Our starting design is a 72-residue minibinder set against PhnG, a protein of the bacterial phosphonate C-P lyase system.

Target sequence: MSEIKIEHLSVLARVPPAEIKAFVEELIPALEPIEVLVNRTGLAMLPMEEQVKGTTFYLGEVLLAEAHVRAAGSEGYAACLGRDLEQALAIALLDAAQRGQVETDAIIDFVHLHAANQQAEDEALLRAVAATRVELETFGTVVRELGDL

Starting design: HEAFRRLEKLRRNAKDGSDEDERRFSPIPVDFKGLTPDEAAEKAKELFRGHGAPFIFILAVIIELLEPLRSA

Predicted structure:
């Protein structure tokens, strides 16, 4: 149940922003009343726990746009990489609509349309990243050995 | 913009709205705590998948470079 919901948000975050905004724009009247609690950008920290002492340190920062709404008698949340506040808002509204069971068939159809293409892209990307990780580890070993000379 | 007037109105009326680049503790959709380096990389790919290979590549390199420190 909750994994299915997370998968839908992952699909929606990758839909071209203009496309998801156009889809949501026409749904807004059905989702009213709407209250936008949060719709802001910010830098998010990427934490990592150090294994030996359990100390937290940070890998870096990413720029996110986030939204938190009350709509469709429910609540919704989304975060997207970048600065597009309306993209995040649109996705948060769809999250609320699904939880509130409003426009569910339209949303499911929209998600399924985009998920098939993204699945093919995901497989290609994961293969490329995995190959890059292996090559970079090998490269790092070679560089260290040459530096010792 | 005219095409998304309802969204623009909602954005402008947000109770807590900002478009400034401030550091803040925002909810992250993925929790990295307690994950192995491989699990963290997979979650990072899922979070940033729509933003292109160069960003995911940089993040994967950062995680791979930090793994020896975790093992020590």
């Amino acid at each position: 149940m909750s994994e299915i919901k997370i998968e839908h948000l992952s699909v929606l975050a990758r839909v071209p922003p203009a496309e998801i905004k156009a889809f949501v724009e026409e749904l807004i009247p059905a989702l009213e009343p709407i209250e936008v609690l949060v719709n802001r950008t910010g830098l998010a920290m990427l934490p990592m726990e150090e294994q030996v002492k359990g100390t937290t340190f940070y890998l870096g920062e990413v720029l996110l746009a986030e939204a938190h709404v009350r709509a469709a008698g429910s609540e919704g949340y989304a975060a997207c990489l970048g600065r597009d506040l309306e993209q995040a808002l649109a996705i948060a509204l769809l999250d609320a609509a699904q939880r509130g069971q409003v426009e569910t068939d339209a949303i499911i159809d929209f998600v399924h349309l985009h998920a098939a293409n993204q699945q093919a892209e995901d497989e290609a990307l994961l293969r490329a990243v995995a190959a890059t990780r292996v090559e970079l580890e090998t490269f790092g070993t070679v560089v260290r050995e040459l530096g010792d000379l | 913009h005219e095409a998304f007037r309802r969204l623009e109105k909602l954005r402008r009326n947000a109770k807590d709205g900002s478009d400034e680049d401030e550091r803040r503790f925002s909810p992250i959709p993925v929790d990295f705590k307690g994950l192995t380096p491989d699990e963290a990389a997979e979650k990072a790919k899922e979070l940033f998948r729509g933003h292109g290979a160069p960003f995911i590549f940089i993040l994967a390199v950062i995680i791979e470079l930090l793994e020896p420190l975790r093992s020590a």

The binder's F4, L7 and L10 rest on a target patch that includes K21, I28 and V36. A loop then follows a target strand, making backbone hydrogen bonds between target V36 and L43. Every structure here is predicted, and every effect on binding is judged from those models rather than measured. Each step modifies the incumbent, the best design so far.

We begin with K15M, D21Q, F32L and E64Q. Binder K15 bonds to target V36's backbone, D21 forms a salt bridge with target R83, and the others contribute little contact. Can you tell me whether this makes a weaker binder? Yes, a weaker one is predicted. No reliable pose emerges, so blaming the lost charges is only a guess.

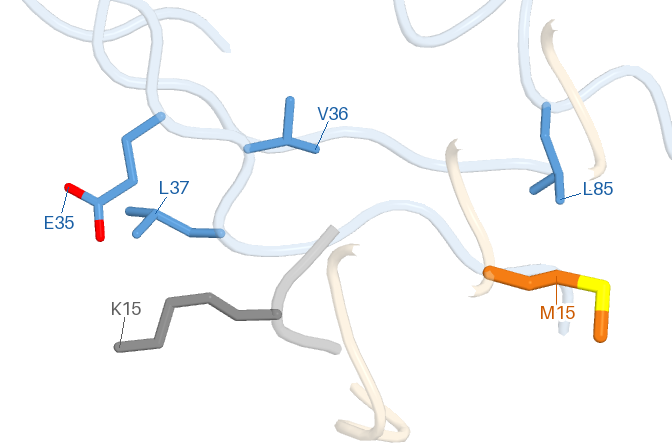
K15M overlaid on the earlier pose, old side chain gray and new orange, with target E35, V36 and L37 in blue. The close-ups each come from a single predicted structure, whose polar contacts are dashed; the text counts only contacts that most of the models share.

Take K15R, D16M, F32R and R70K, where D16 bonds to the target strand and pairs with target R40. Is binding preserved? No, it is predicted to fall. The pose is again uncertain, though methionine could not keep aspartate's salt bridge.

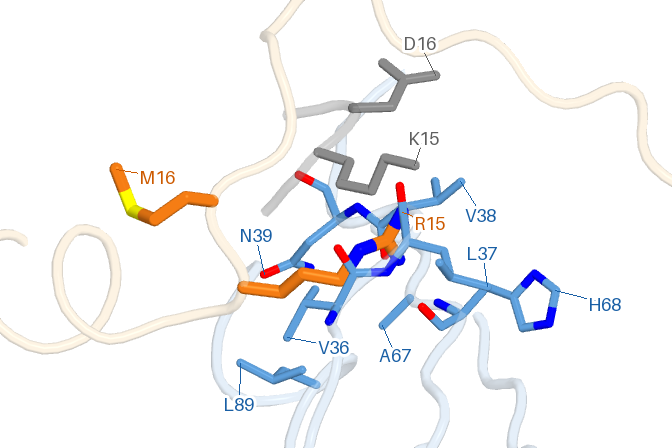
D16M and K15R overlaid on the earlier pose, beside target V36 through N39.

Now try S18G, E20G, R24V and R49K. Binder S18 and E20 bond to target T41, while R24 lies near the similarly charged target R40. Would these replacements disrupt binding? No, modelled binding looks undisturbed, and the incumbent stays. The pose shifts, V24 meets target M45, and one salt bridge forms as another breaks, so gains may offset losses.

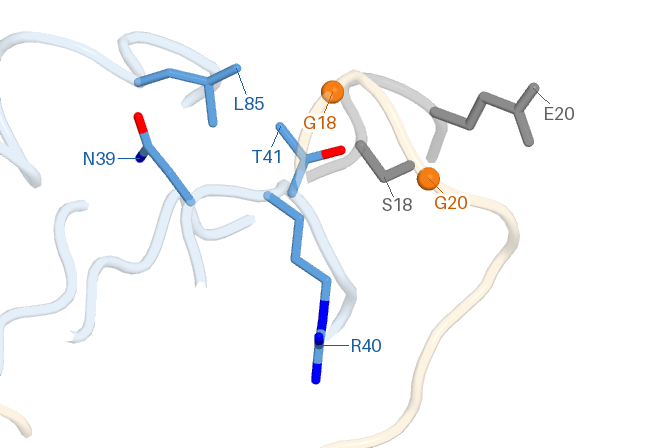
S18G and E20G beside target N39, R40 and T41.

Binder R6 lies across target I28 and P29 and pairs with target E26; D19's backbone bonds to target R83. Would you expect R6I with D19G to loosen the hold? Yes, the predicted hold loosens. There is no trustworthy pose to inspect, but isoleucine lacks arginine's reach and charge, and glycine may slacken the loop.

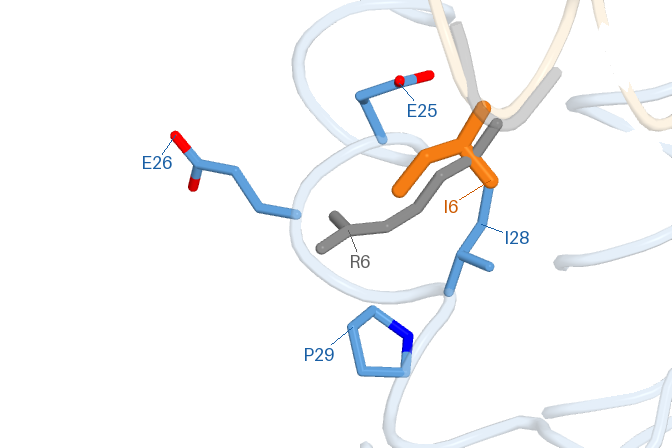
R6I beside target E25, E26, I28 and P29.

Evaluate E20Y, S26D, F57L and R70F, where only E20 has a firm contact, its backbone bond to target T41. Better, worse or equivalent? Equivalent, by computation, so we keep the starting design. In a shifted pose, none of the new side chains does more than graze the target, which may explain the tie.

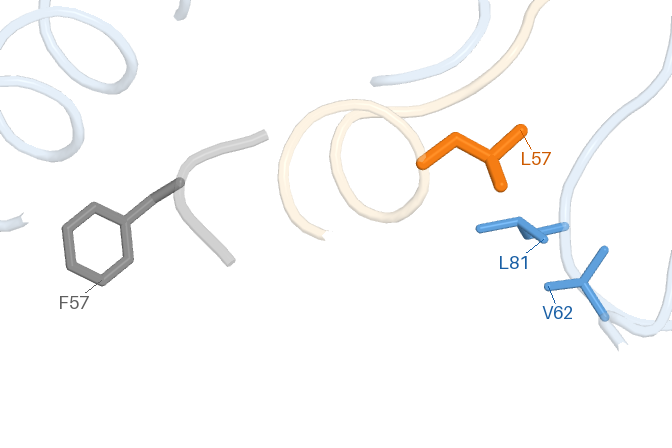
F57L near target V62 and L81, with the old binder overlaid on the new pose.

The next step combines E22P, R23P, S26I and I56R. Binder E22 bonds to target L43's backbone, R23 contacts target M45 and E61, and S26 and I56 have no lasting partners. What follows for binding? It is predicted to become far stronger, and all four replacements are carried forward. The binder resettles, with P23 and I26 against target G42 and L43, I26 bonding to that strand's backbone, and R56 pairing with target E3. Prolines may stiffen the approach while isoleucine favors a strand, but we cannot apportion the credit.

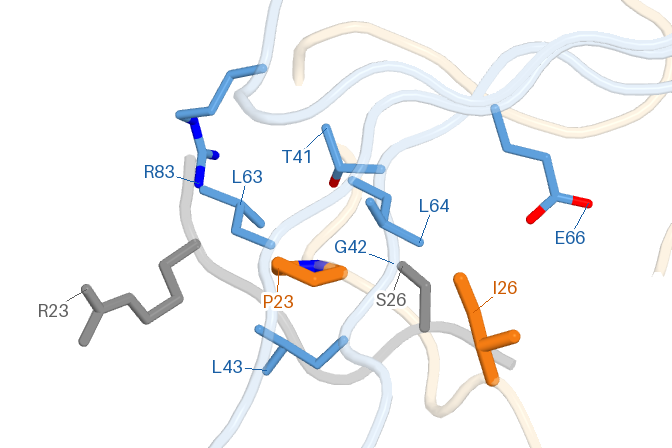
R23P and S26I near target T41, G42 and L43, with the old binder overlaid on the new pose.

Consider E2R, R6G, R24Y and V61L. Binder R6 covers target I28 and P29, R24 now pairs with target E66, and V61 touches target L64 and A79. Is this a weaker binder? Yes, the model says so. G6 keeps only a backbone bond and Y24 loses the salt bridge; either could account for the decline.

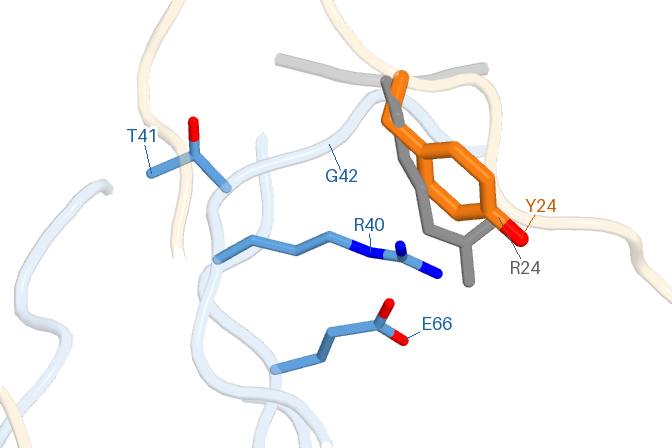
R24Y among target R40, T41, G42 and E66.

Binder N13 merely brushes target V36, whereas I26 nestles against target G42, L43 and A44. Does binding survive N13R with I26S intact? No, predicted binding is reduced. S26 loses those contacts and the pose moves, while R13 stays peripheral, suggesting that the strand needs isoleucine's nonpolar bulk.

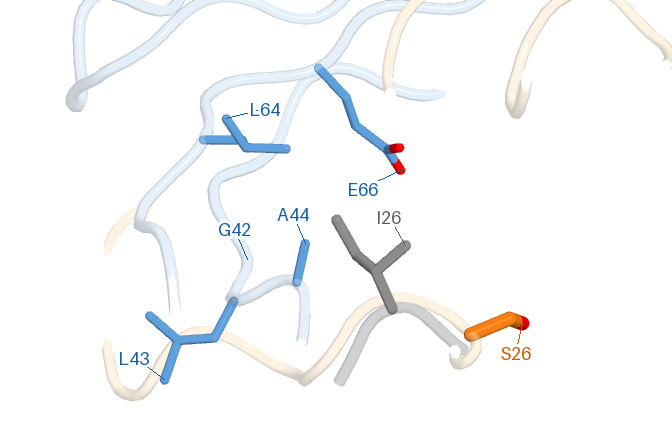
I26S beside target G42, L43 and A44.

Binder F32 touches target L46, and F57 spans target L9, Y77, A78 and D95. Would F32L with F57A disrupt binding? No, it looks about the same in the model, and the incumbent remains. A57 still reaches target Y77 and A78, so neither ring seems essential here.

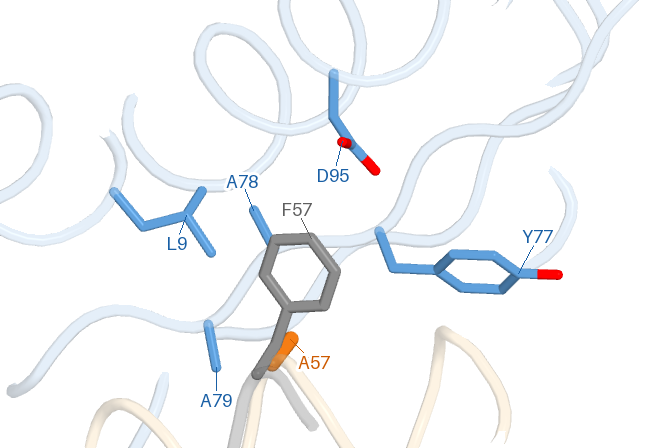
F57A among target L9, Y77, A78 and D95.

Suppose we instead pair F57Y with I58F, whose isoleucine rests on target L64. Should the hold loosen? Yes, it is predicted to. Y57 keeps its neighbors and even adds a hydrogen bond to target D95, while F58 still meets target L64. The contacts do not explain this loss.

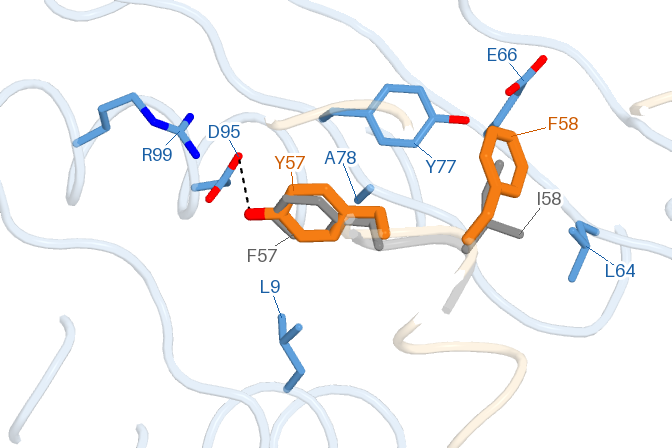
F57Y and I58F near target L9, L64, Y77 and D95.

Weigh G17F, F32Y, K33P and L69M. Binder G17 skims target N39 and R40, F32 leans on target L46, and the others make glancing contacts. Better, worse or equivalent? Far worse, the prediction says. F17 finds target L85, but the other three disengage, and R24 loses its backbone bond to target T41. Removing a flexible glycine or adding a rigid proline may distort the loops.

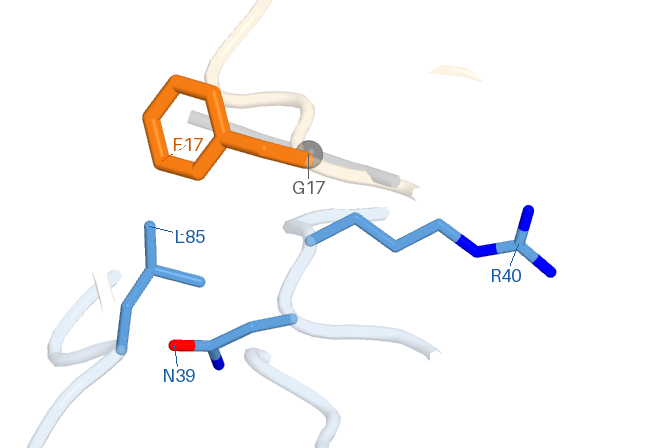
G17F near target N39, R40 and L85.

On the binder's third helix, A60 scarcely reaches target L9, and V61 sits against target L64 and A79. What consequence does A60H with V61A have? Computed binding becomes far stronger, and both replacements join the incumbent. H60 lies against target I6 and L9 and hydrogen-bonds to both the side chain and backbone of target S10; A61 retains target A79. Histidine seems suited to this partly polar patch, and alanine may let the helix settle, though neither is tested alone.

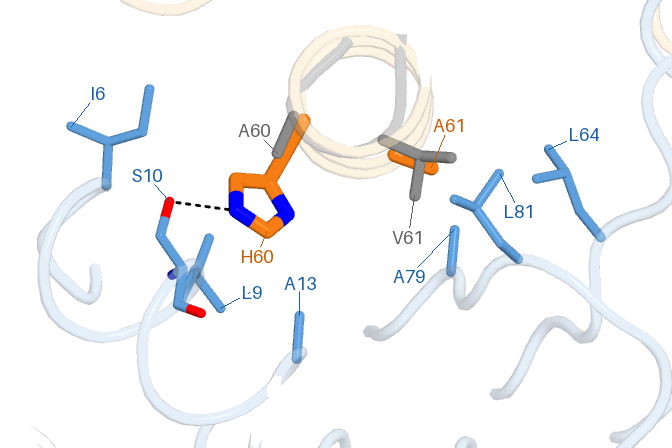
A60H and V61A near target I6, L9, S10 and A79.

Turn to K15W, D19E, T36S and E64N. Binder K15 pairs with target E35, D19 grazes target L85, T36 touches target E50, and E64 hydrogen-bonds to target S10. Might this be a weaker binder? Yes, far weaker in the prediction. W15 disengages, neighboring D16 loses a backbone bond, and the shorter N64 no longer bonds to target S10. Several anchors apparently suffer together.

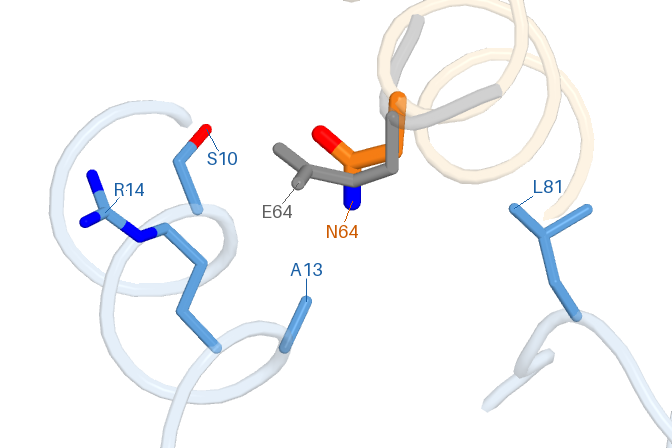
E64N beside target S10, A13, R14 and L81.

Binder R24 has its salt bridge to target E66, and P54 rests on target Y77. Is binding preserved with R24V and P54R? No, it is predicted to drop sharply. V24 keeps the backbone bonds but loses the bridge. R54 takes over target E66, yet approaches the positive target R40, so relocating the charge, at the cost of a proline, seems a poor exchange.

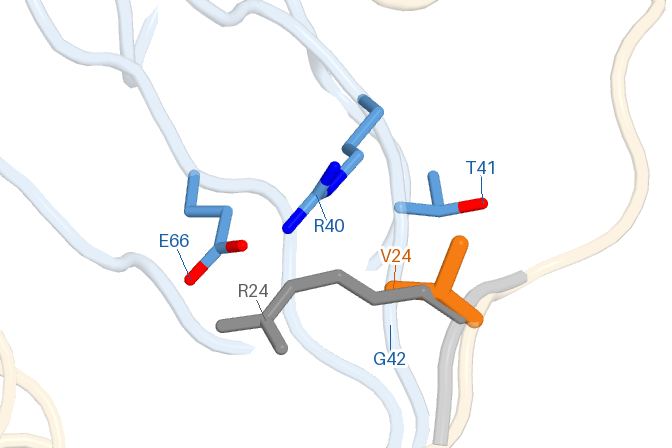
R24V beside target R40, T41, G42 and E66.

Now pair R24V with A53G, whose alanine also touches target Y77. Would this disrupt binding? Yes, modelled binding suffers. G53 loses its contact, and V24 again cannot pair with target E66. That bridge may matter: the earlier step that tolerates valine starts from a pose in which R24 lacks it. Still, no step changes R24 alone.

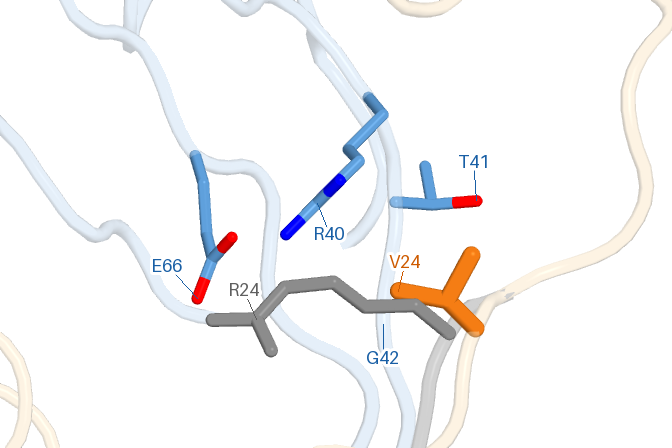
R24V with target R40 through G42 and E66.

Look at F4L, E8Y, L10F and F32A. Binder F4 covers target A18, K21 and A22, E8 sits near the like-charged target E86, L10 fits against target I28, I34 and V36, and F32 touches target L46 and M48. Would you expect a looser hold? Yes, a far looser one is predicted. L4 loses its patch, F10 loses target V36, and A32 loses target L46 despite gaining a backbone bond. Poorer packing probably outweighs any relief of charge repulsion.

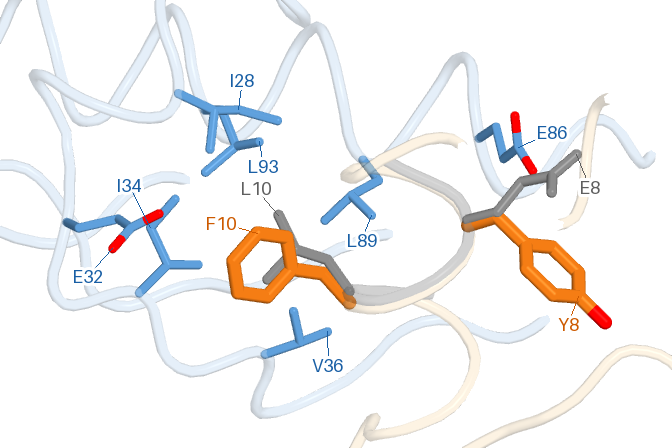
L10F and E8Y near target I28, I34, V36 and E86.

The best design therefore carries E22P, R23P, S26I, I56R, A60H and V61A. It is predicted to bind far better than the start, with a confidently modelled interface.

Final design: HEAFRRLEKLRRNAKDGSDEDPPRFIPIPVDFKGLTPDEAAEKAKELFRGHGAPFRFILHAIIELLEPLRSA

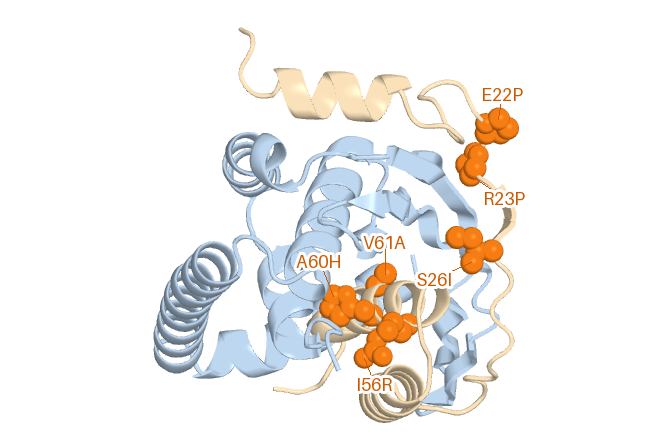
The final complex, target pale blue and binder pale orange, with side chains that differ from the start as orange spheres.

So what does PhnG want from a binder? Reading across these grouped replacements, the predictions favor three connected grips. Around the first helix, keep nonpolar F4, L7 and L10 on the patch surrounding target I28, with R6 reaching target E26. Along the target strand, keep the backbone pairing, supported by rigid P22 and P23, a branched nonpolar I26, and matched charges: binder K15, D16 and R24 opposite target E35, R40 and E66. On the third helix, they favor positive R56 by target E3, a small A61 against target A79, and H60 and E64 hydrogen-bonding to target S10.

The predictions discourage stripping those charges, putting a small polar residue at binder position 26, or adding bulk at binder positions 10, 17 and 58, although each of these comes bundled with other replacements. Nor is an extra hydrogen bond or salt bridge enough in itself: some variants gain one and are still predicted to bind worse.